The target is a carrier domain-containing protein from Aureimonas.

Target sequence: MNDVTLDAIIQLVADVLEIPAGDLGPDTQGVDLAAWDSFGQVRIVLAAEAQFGVSLTMGEIETAGSIQGLFAAVQAAASRQGRQ
Starting design, an antibody Fv: VH: QVQLQQSGAELVKPGASVKISCKASGYDFRGLIINWVKQRPGKGLEWIGQIIFGYGLTNYNGKFKGKATLTADKSSSTAYMQFSSLTSEDSAVYFCAREDFLRPGMFDYWGQGTTLTVSS VL: DIQMTQTTSSLSASLGDRVSISCRASQDIKNRVNWYQQKPDGTVKLLIHYASRLHSGVPSRFSGSGFGTDYSLTITNLEQEDIATYFCQQYYSSPFTFGAGTKLEIK

A model of the two together, with the target as the first chain:
Amino acid sequence: MNDVTLDAIIQLVADVLEIPAGDLGPDTQGVDLAAWDSFGQVRIVLAAEAQFGVSLTMGEIETAGSIQGLFAAVQAAASRQGRQ
Amino acid sequence: QVQLQQSGAELVKPGASVKISCKASGYDFRGLIINWVKQRPGKGLEWIGQIIFGYGLTNYNGKFKGKATLTADKSSSTAYMQFSSLTSEDSAVYFCAREDFLRPGMFDYWGQGTTLTVSS
Amino acid sequence: DIQMTQTTSSLSASLGDRVSISCRASQDIKNRVNWYQQKPDGTVKLLIHYASRLHSGVPSRFSGSGFGTDYSLTITNLEQEDIATYFCQQYYSSPFTFGAGTKLEIK
Repeated sequence: MNDVTLDAIIQLVADVLEIPAGDLGPDTQGVDLAAWDSFGQVRIVLAAEAQFGVSLTMGEIETAGSIQGLFAAVQAAASRQGRQ
Repeated sequence: QVQLQQSGAELVKPGASVKISCKASGYDFRGLIINWVKQRPGKGLEWIGQIIFGYGLTNYNGKFKGKATLTADKSSSTAYMQFSSLTSEDSAVYFCAREDFLRPGMFDYWGQGTTLTVSS
Repeated sequence: DIQMTQTTSSLSASLGDRVSISCRASQDIKNRVNWYQQKPDGTVKLLIHYASRLHSGVPSRFSGSGFGTDYSLTITNLEQEDIATYFCQQYYSSPFTFGAGTKLEIK
């Protein structure tokens, strides 16, 4: 299972939205990016699930509308699935 | 390999409704985004809309809002497109296509097409 | 809606030739253009993504280029299986739109 890092999240969002990673930072909010609309949000979630081997809950998806929010949601999902 | 298998040709009367299916098969079901495209002879291709399985999220070309309804059944990996109030203008071949979730607008696998004929 | 114009509706060439198919957008689409091949039996395949990125499994004799409003698909060393209609498609803004297609014939 790939480690979830903030840099990995930033790069993933940059790739999905087709914007330079340098335009994103830890404090970036989705509402401030035109490309991060409702479909963009779902694409980001799908990419994160594929890359990190997790499944996000609807509650986690609702909080994943920023770089930090997505990072936290993926970490929570990874912890929940890794606890056996 | 991902394959998209569409339901067979339809011959219907004006005013009718029809539902076309697109079943995804293979080993890559997660994150399935299905787009629908209309092709009339000599008219090129028109994008109808898209649906993401499991999220209930759809996006329509405004030209087809109220005409087409997109649904999906995640358990059977099948997308559906329903038309209502059909006219001769709706006679066409309709394709479903998978969109890569990492690359917007990239339709990497296409169904074989479903021919719809609306005839009085 | 963004119009995608392929002014050449059909093109005739010989085996081994180099051909180019043009596509013009009604506004700058910042390389958000894909190219598709539709064979005579109706089957559709993706060739090029993001103006110039070759899709996995597509022969390297296919290439894409352009920027702004003007884009092209180039086929070198033309082969019999290249008989098809070729479409450009923009994904810069919704709704996605396609060119009318360019039919390639081998003489």

Every structure and every binding effect described here is computed; none has been measured.

Take H:D100E first, where H: marks the binder's heavy chain, L: its light chain, and numbers simply run along each chain. H:D100 sits in the third heavy-chain loop, and its backbone hydrogen-bonds to the target's R43. What does one extra carbon in the side chain do?

Prediction: almost nothing; the mutant ranks level with the starting design, which remains the current lead. H:E100 keeps the same backbone bond to R43. The likely reason is that the acid is retained and the contact never depended on the side chain.

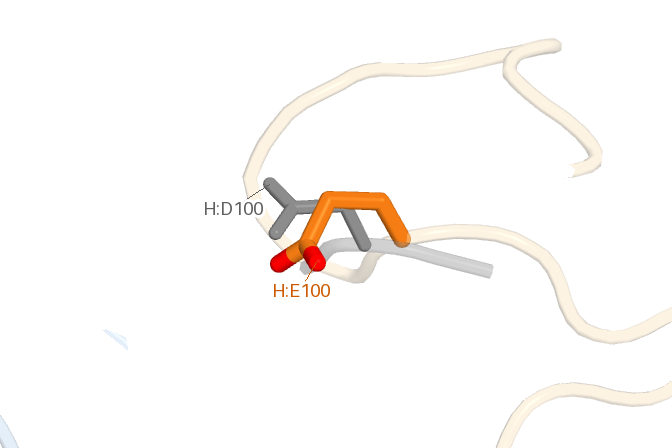
H:D100E, with the old side chain in gray and the new one in orange; no target residue, which would be blue, lies close enough to be drawn. Here and below, any dashes link polar atoms that lie close in one sampled model; only those that persist from model to model count as bonds in the text.

What if the same position takes a large aromatic ring while its neighbor gains a charge? The mutant is H:D100Y/H:G105R. H:D100 offers its backbone bond to R43, and H:G105, further along the loop, only grazes that residue.

Prediction: the mutant is inferior by the score, and the current lead stays. Neither new side chain can be placed reliably. One plausible cause is that an acid near R43 gives way to a neutral ring while an added arginine brings like charge, but the edits are not separated.

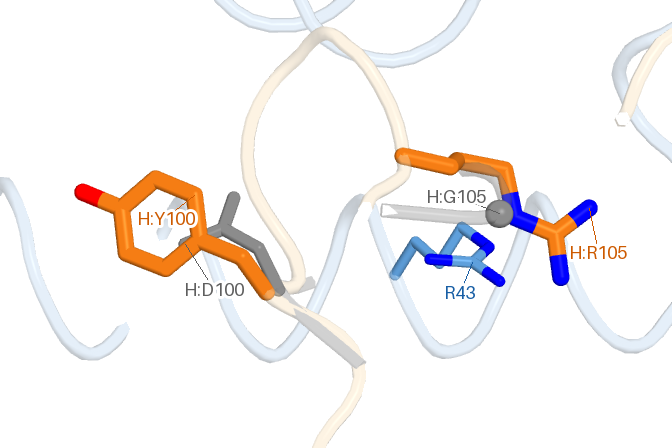
H:D100Y and H:G105R laid onto the earlier design's pose, with the target's R43.

Now turn to the light chain and the target's E18, an acid in a loop. L:R32, in the first light-chain loop, forms a salt bridge with E18 and hydrogen-bonds to its backbone. L:Y91, in the third loop, packs against E18 and hydrogen-bonds to it. Can the positive charge be moved from one to the other, as L:R32Q/L:Y91R?

Prediction: predicted affinity falls, and the current lead is unchanged. The model settles on no dependable position for either new side chain. Glutamine carries no charge to pair with E18, which may be part of the cost, though the pair cannot say which edit matters.

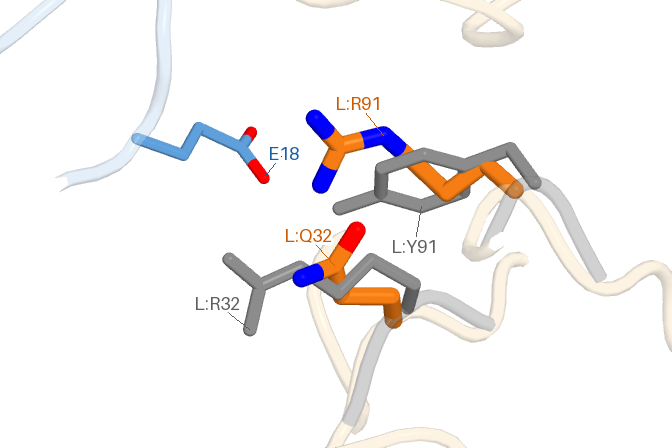
L:R32Q and L:Y91R laid onto the earlier design's pose, with the target's E18.

The next mutant, H:I52Y/L:R32G, touches both ends of the interface. H:I52, in the second heavy-chain loop, packs on the target's F39 and V42, on a helix; L:R32 holds E18 as before. Could a tyrosine serve against that greasy patch while glycine replaces the arginine?

Prediction: the mutant comes out behind in the prediction, so the current lead is kept. Neither replacement has a trustworthy modelled contact. Glycine has no side chain with which to reach E18, and tyrosine is bulkier and more polar than isoleucine; either could contribute.

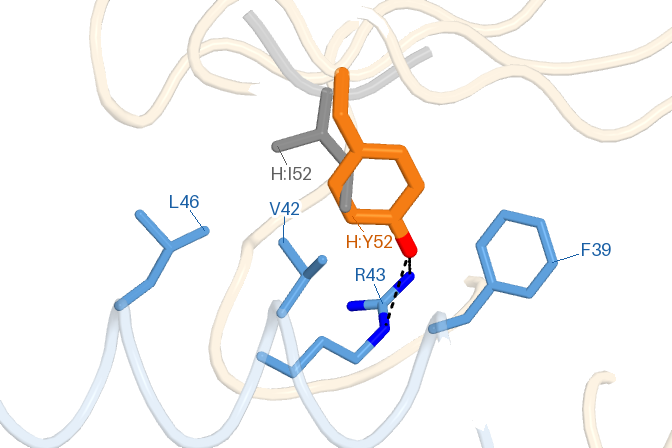
H:I52Y, with the target's F39, V42, R43 and L46.

How much can one methylene group matter? H:I33, in the first heavy-chain loop, packs on R43. The edit H:I33V, made alone, trims it slightly.

Prediction: this edit is expected to hurt, and the current lead stands. The shorter valine is not placed with confidence. Since nothing else changes, the loss belongs to this position, probably because the smaller side chain fills less space beside R43.

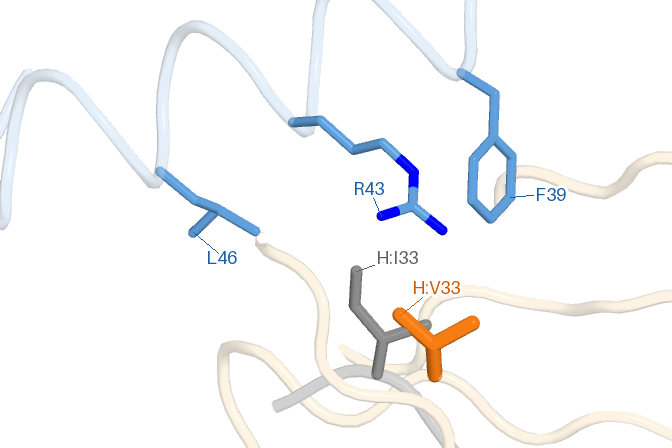
H:I33V, with the target's F39, R43 and L46.

Consider two trims at once, H:T58S/H:L102A. H:T58, in the second heavy-chain loop, makes only marginal contact with F39. H:L102, in the third, packs on the target's A47. Does removing most of the leucine cost anything?

Prediction: there is no real change, and the current lead is retained. H:S58 still just brushes F39, while H:A102 loses A47 and lightly meets D15 and V16. The leucine's packing may therefore contribute little, unless the two edits offset each other.

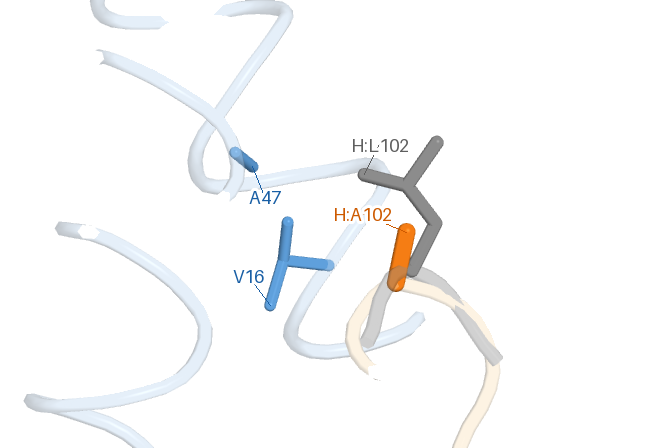
H:L102A, with the target's V16 and A47.

The same leucine can be shortened less drastically while the light-chain arginine becomes the other common basic residue: H:L102V/L:R32K. H:L102 packs on A47, and L:R32 pairs with E18. Is lysine an adequate stand-in?

Prediction: the mutant ranks about even, leaving the current lead in place. H:V102 has no lasting contact with the target, and L:K32 packs on E18 without the listed salt bridge. Lysine keeps the positive charge, which probably suits this acidic residue.

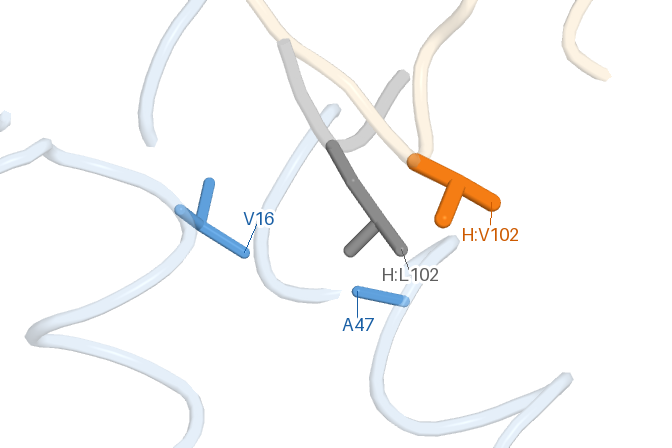
H:L102V, with the target's V16 and A47.

And if position 102 grows instead? In H:L102Y/H:P104I, the leucine on A47 becomes tyrosine, and H:P104, which packs on E18 and R43, becomes isoleucine.

Prediction: the result is again a near tie, and the current lead does not move. H:Y102 packs on A47 and adds a hydrogen bond to its backbone, but H:I104 keeps only R43, and L:Y91 loses its hydrogen bond to E18. Gains and losses may cancel.

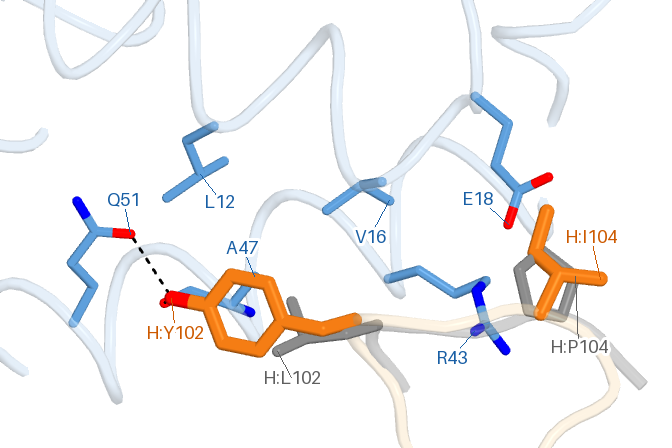
H:L102Y and H:P104I, with the target's L12, V16, E18, R43, A47 and Q51.

Arginine returns at light-chain position 91, this time with L:R32 left alone, in H:Y55F/L:Y91R. H:Y55, in the second heavy-chain loop, packs on V42. L:Y91 packs on E18 and hydrogen-bonds to it. What follows from removing a hydroxyl at one site and adding a charge at the other?

Prediction: the mutant comes out ahead, a predicted gain, and becomes the current lead. H:F55 packs on V42 and also I61, while L:R91 forms a salt bridge with E18. A less polar ring against greasy residues and a positive charge against an acid both make sense, but the two edits share the credit.

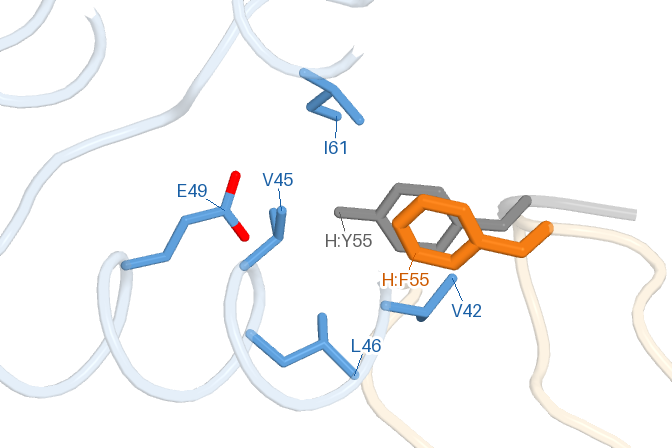
H:Y55F, with the target's V42, V45, L46, E49 and I61.

If a positive charge faces E18, does it matter which residue carries it? The mutant H:T58Q/L:R91K tests lysine in place of the arginine in that salt bridge, and also lengthens H:T58, which barely meets F39.

Prediction: predicted affinity falls, and the current lead holds. Neither new side chain has a reliable place. Lysine keeps the charge, so charge alone does not account for the drop; the longer, polar glutamine near F39 may be involved, and the pair leaves this open.

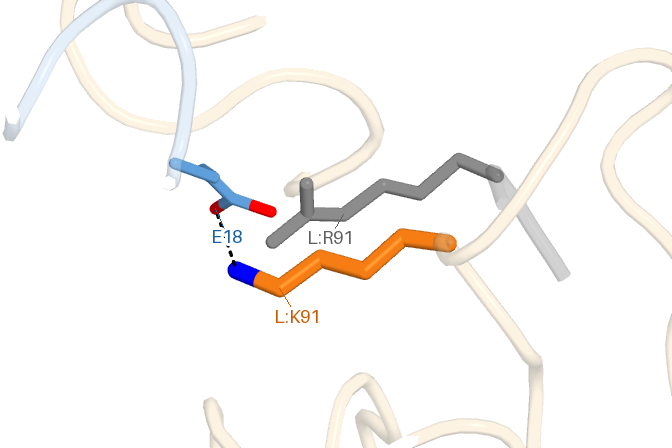
L:R91K, with the target's E18.

Two aromatic rings now become flexible or branched aliphatics: H:F55L/H:F101M. H:F55 packs on V42 and I61. H:F101, in the third heavy-chain loop, packs on L46, A47 and A50, and its backbone hydrogen-bonds to R43. Is greasiness enough without the ring?

Prediction: a large predicted loss, and the current lead is untouched. Neither new side chain is confidently positioned. Both replacements remain hydrophobic, so the missing aromatic rings are a reasonable suspect, though the blame cannot be divided.

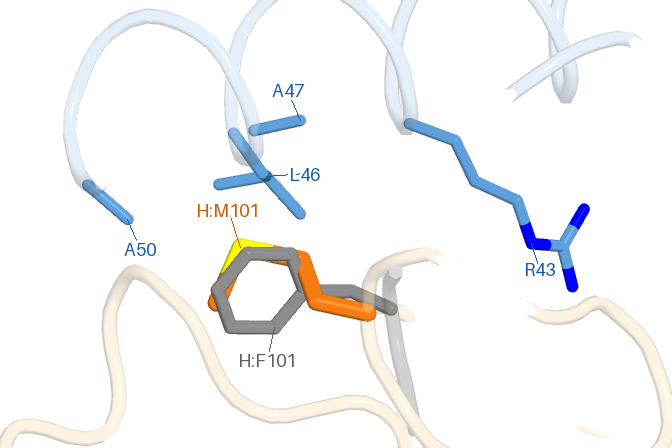
H:F101M, with the target's R43, L46, A47 and A50.

What about placing a ring where there was none? H:P104 now packs on R43 only, and the single edit H:P104Y makes it much larger.

Prediction: the score hardly shifts, and the current lead carries on. H:Y104 still packs on R43. The position seems to tolerate a bigger side chain without rewarding it.

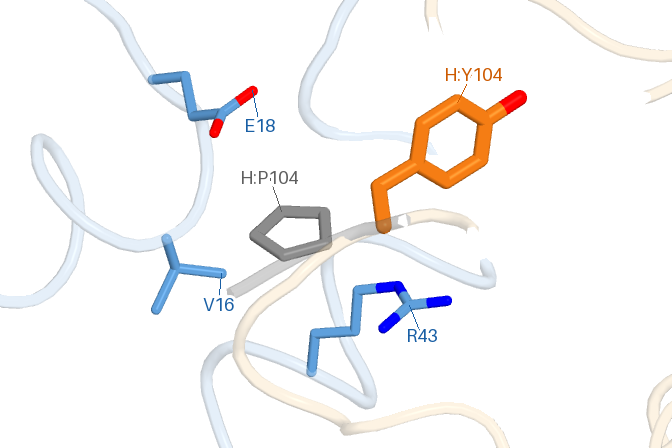
H:P104Y, with the target's V16, E18 and R43.

Return to H:F101, packed on L46, A47 and A50, and to L:R32, paired with E18. The mutant H:F101H/L:R32L puts a polar ring in the first place and a greasy chain in the second. How does that exchange fare?

Prediction: the mutant is far inferior by the score, and the current lead remains. Both contacts lose their dependable poses. Histidine is more polar than the greasy pocket would seem to favor, and leucine has no charge for E18; the two effects are not isolated.

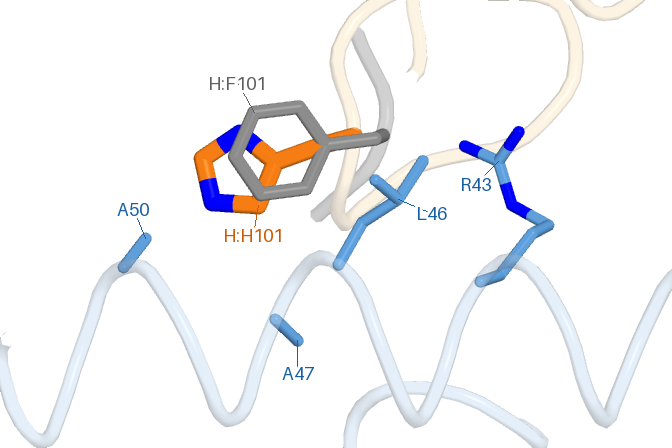
H:F101H, with the target's R43, L46, A47 and A50.

Can a residue that touches nothing still matter? H:F53, in the second heavy-chain loop, has no stable target contact, and the edit H:F53I stands alone.

Prediction: yes, it is expected to help, and the mutant becomes the current lead. H:I53 has no stable target contact either, so the contacts do not explain the gain.

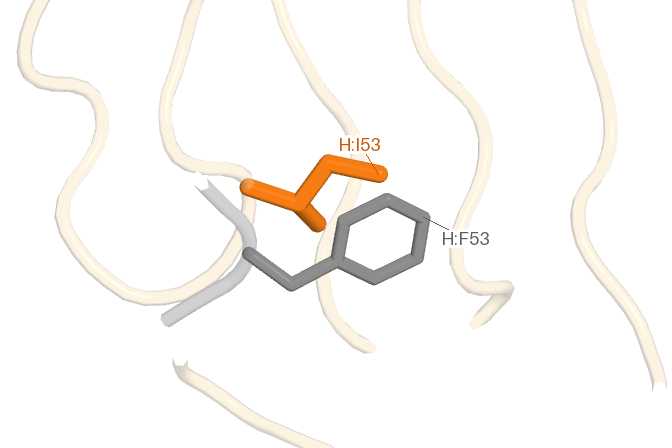
H:F53I, with no target residue close enough to be drawn.

Finally, consider H:G56D/H:P104K. H:G56, in the second heavy-chain loop, has no steady contact with the target, and H:P104 packs on R43. What might two new charges do, one of each sign?

Prediction: predicted affinity rises, and this mutant takes over as the current lead. H:D56 still touches nothing and H:K104 packs on R43 as the proline did. Elsewhere, H:R30 now packs on L46 and E49, and H:I33 packs on R43. These newer contacts may account for the gain, but how the edits bring them about is unclear, and neither edit can be credited alone.

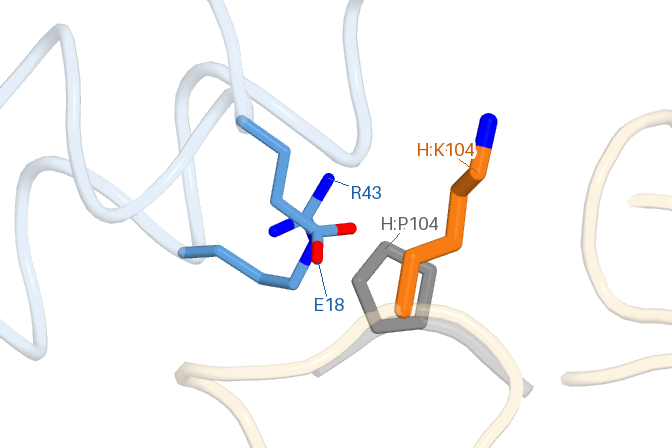
H:P104K, with the target's E18 and R43.

That mutant is the overall best, predicted to be far better than the start, with a modelled interface of moderate confidence. It carries H:F53I, H:Y55F, H:G56D, H:P104K and L:Y91R.

Final design: VH: QVQLQQSGAELVKPGASVKISCKASGYDFRGLIINWVKQRPGKGLEWIGQIIIGFDLTNYNGKFKGKATLTADKSSSTAYMQFSSLTSEDSAVYFCAREDFLRKGMFDYWGQGTTLTVSS VL: DIQMTQTTSSLSASLGDRVSISCRASQDIKNRVNWYQQKPDGTVKLLIHYASRLHSGVPSRFSGSGFGTDYSLTITNLEQEDIATYFCQQRYSSPFTFGAGTKLEIK

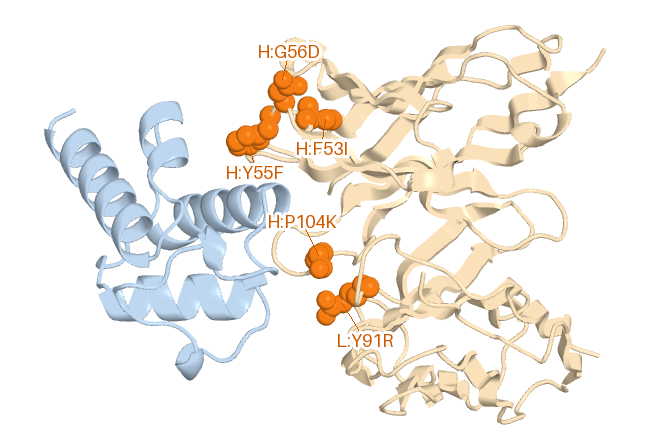
The whole final complex, with the target in pale blue, the binder in pale orange and the changed side chains as orange spheres.

What, then, does this target want from a binder? The predictions favor a greasy heavy-chain surface over the helix residues F39, V42, L46 and A47. H:F101 looks central: both mutants that replace it fall far behind, though each carries a second edit. A phenylalanine at H:55 belongs to a winning pair, and isoleucine at H:33 is better kept, since valine alone loses. Isoleucine at H:52 also looks worth keeping, with less certainty.

At the other edge, E18 favors positive charge. At L:32, arginine or lysine holds level, while glutamine, glycine and leucine all appear in losing pairs. At L:91, arginine succeeds beside an intact L:R32; lysine there appears only in a losing pair. In the final model, H:R30 makes a similar match with E49, forming a salt bridge.

Other positions are more forgiving. H:102 accepts alanine, valine or tyrosine without a clear shift, and H:104 accepts tyrosine alone, with lysine part of a winning pair. At H:100, glutamate is tolerated, while tyrosine appears only in a losing pair. The predictions advise against shrinking H:I33, giving up the ring at H:101, or removing the charge at L:32. H:F53I adds a caution: a predicted gain can arise where no contact explains it.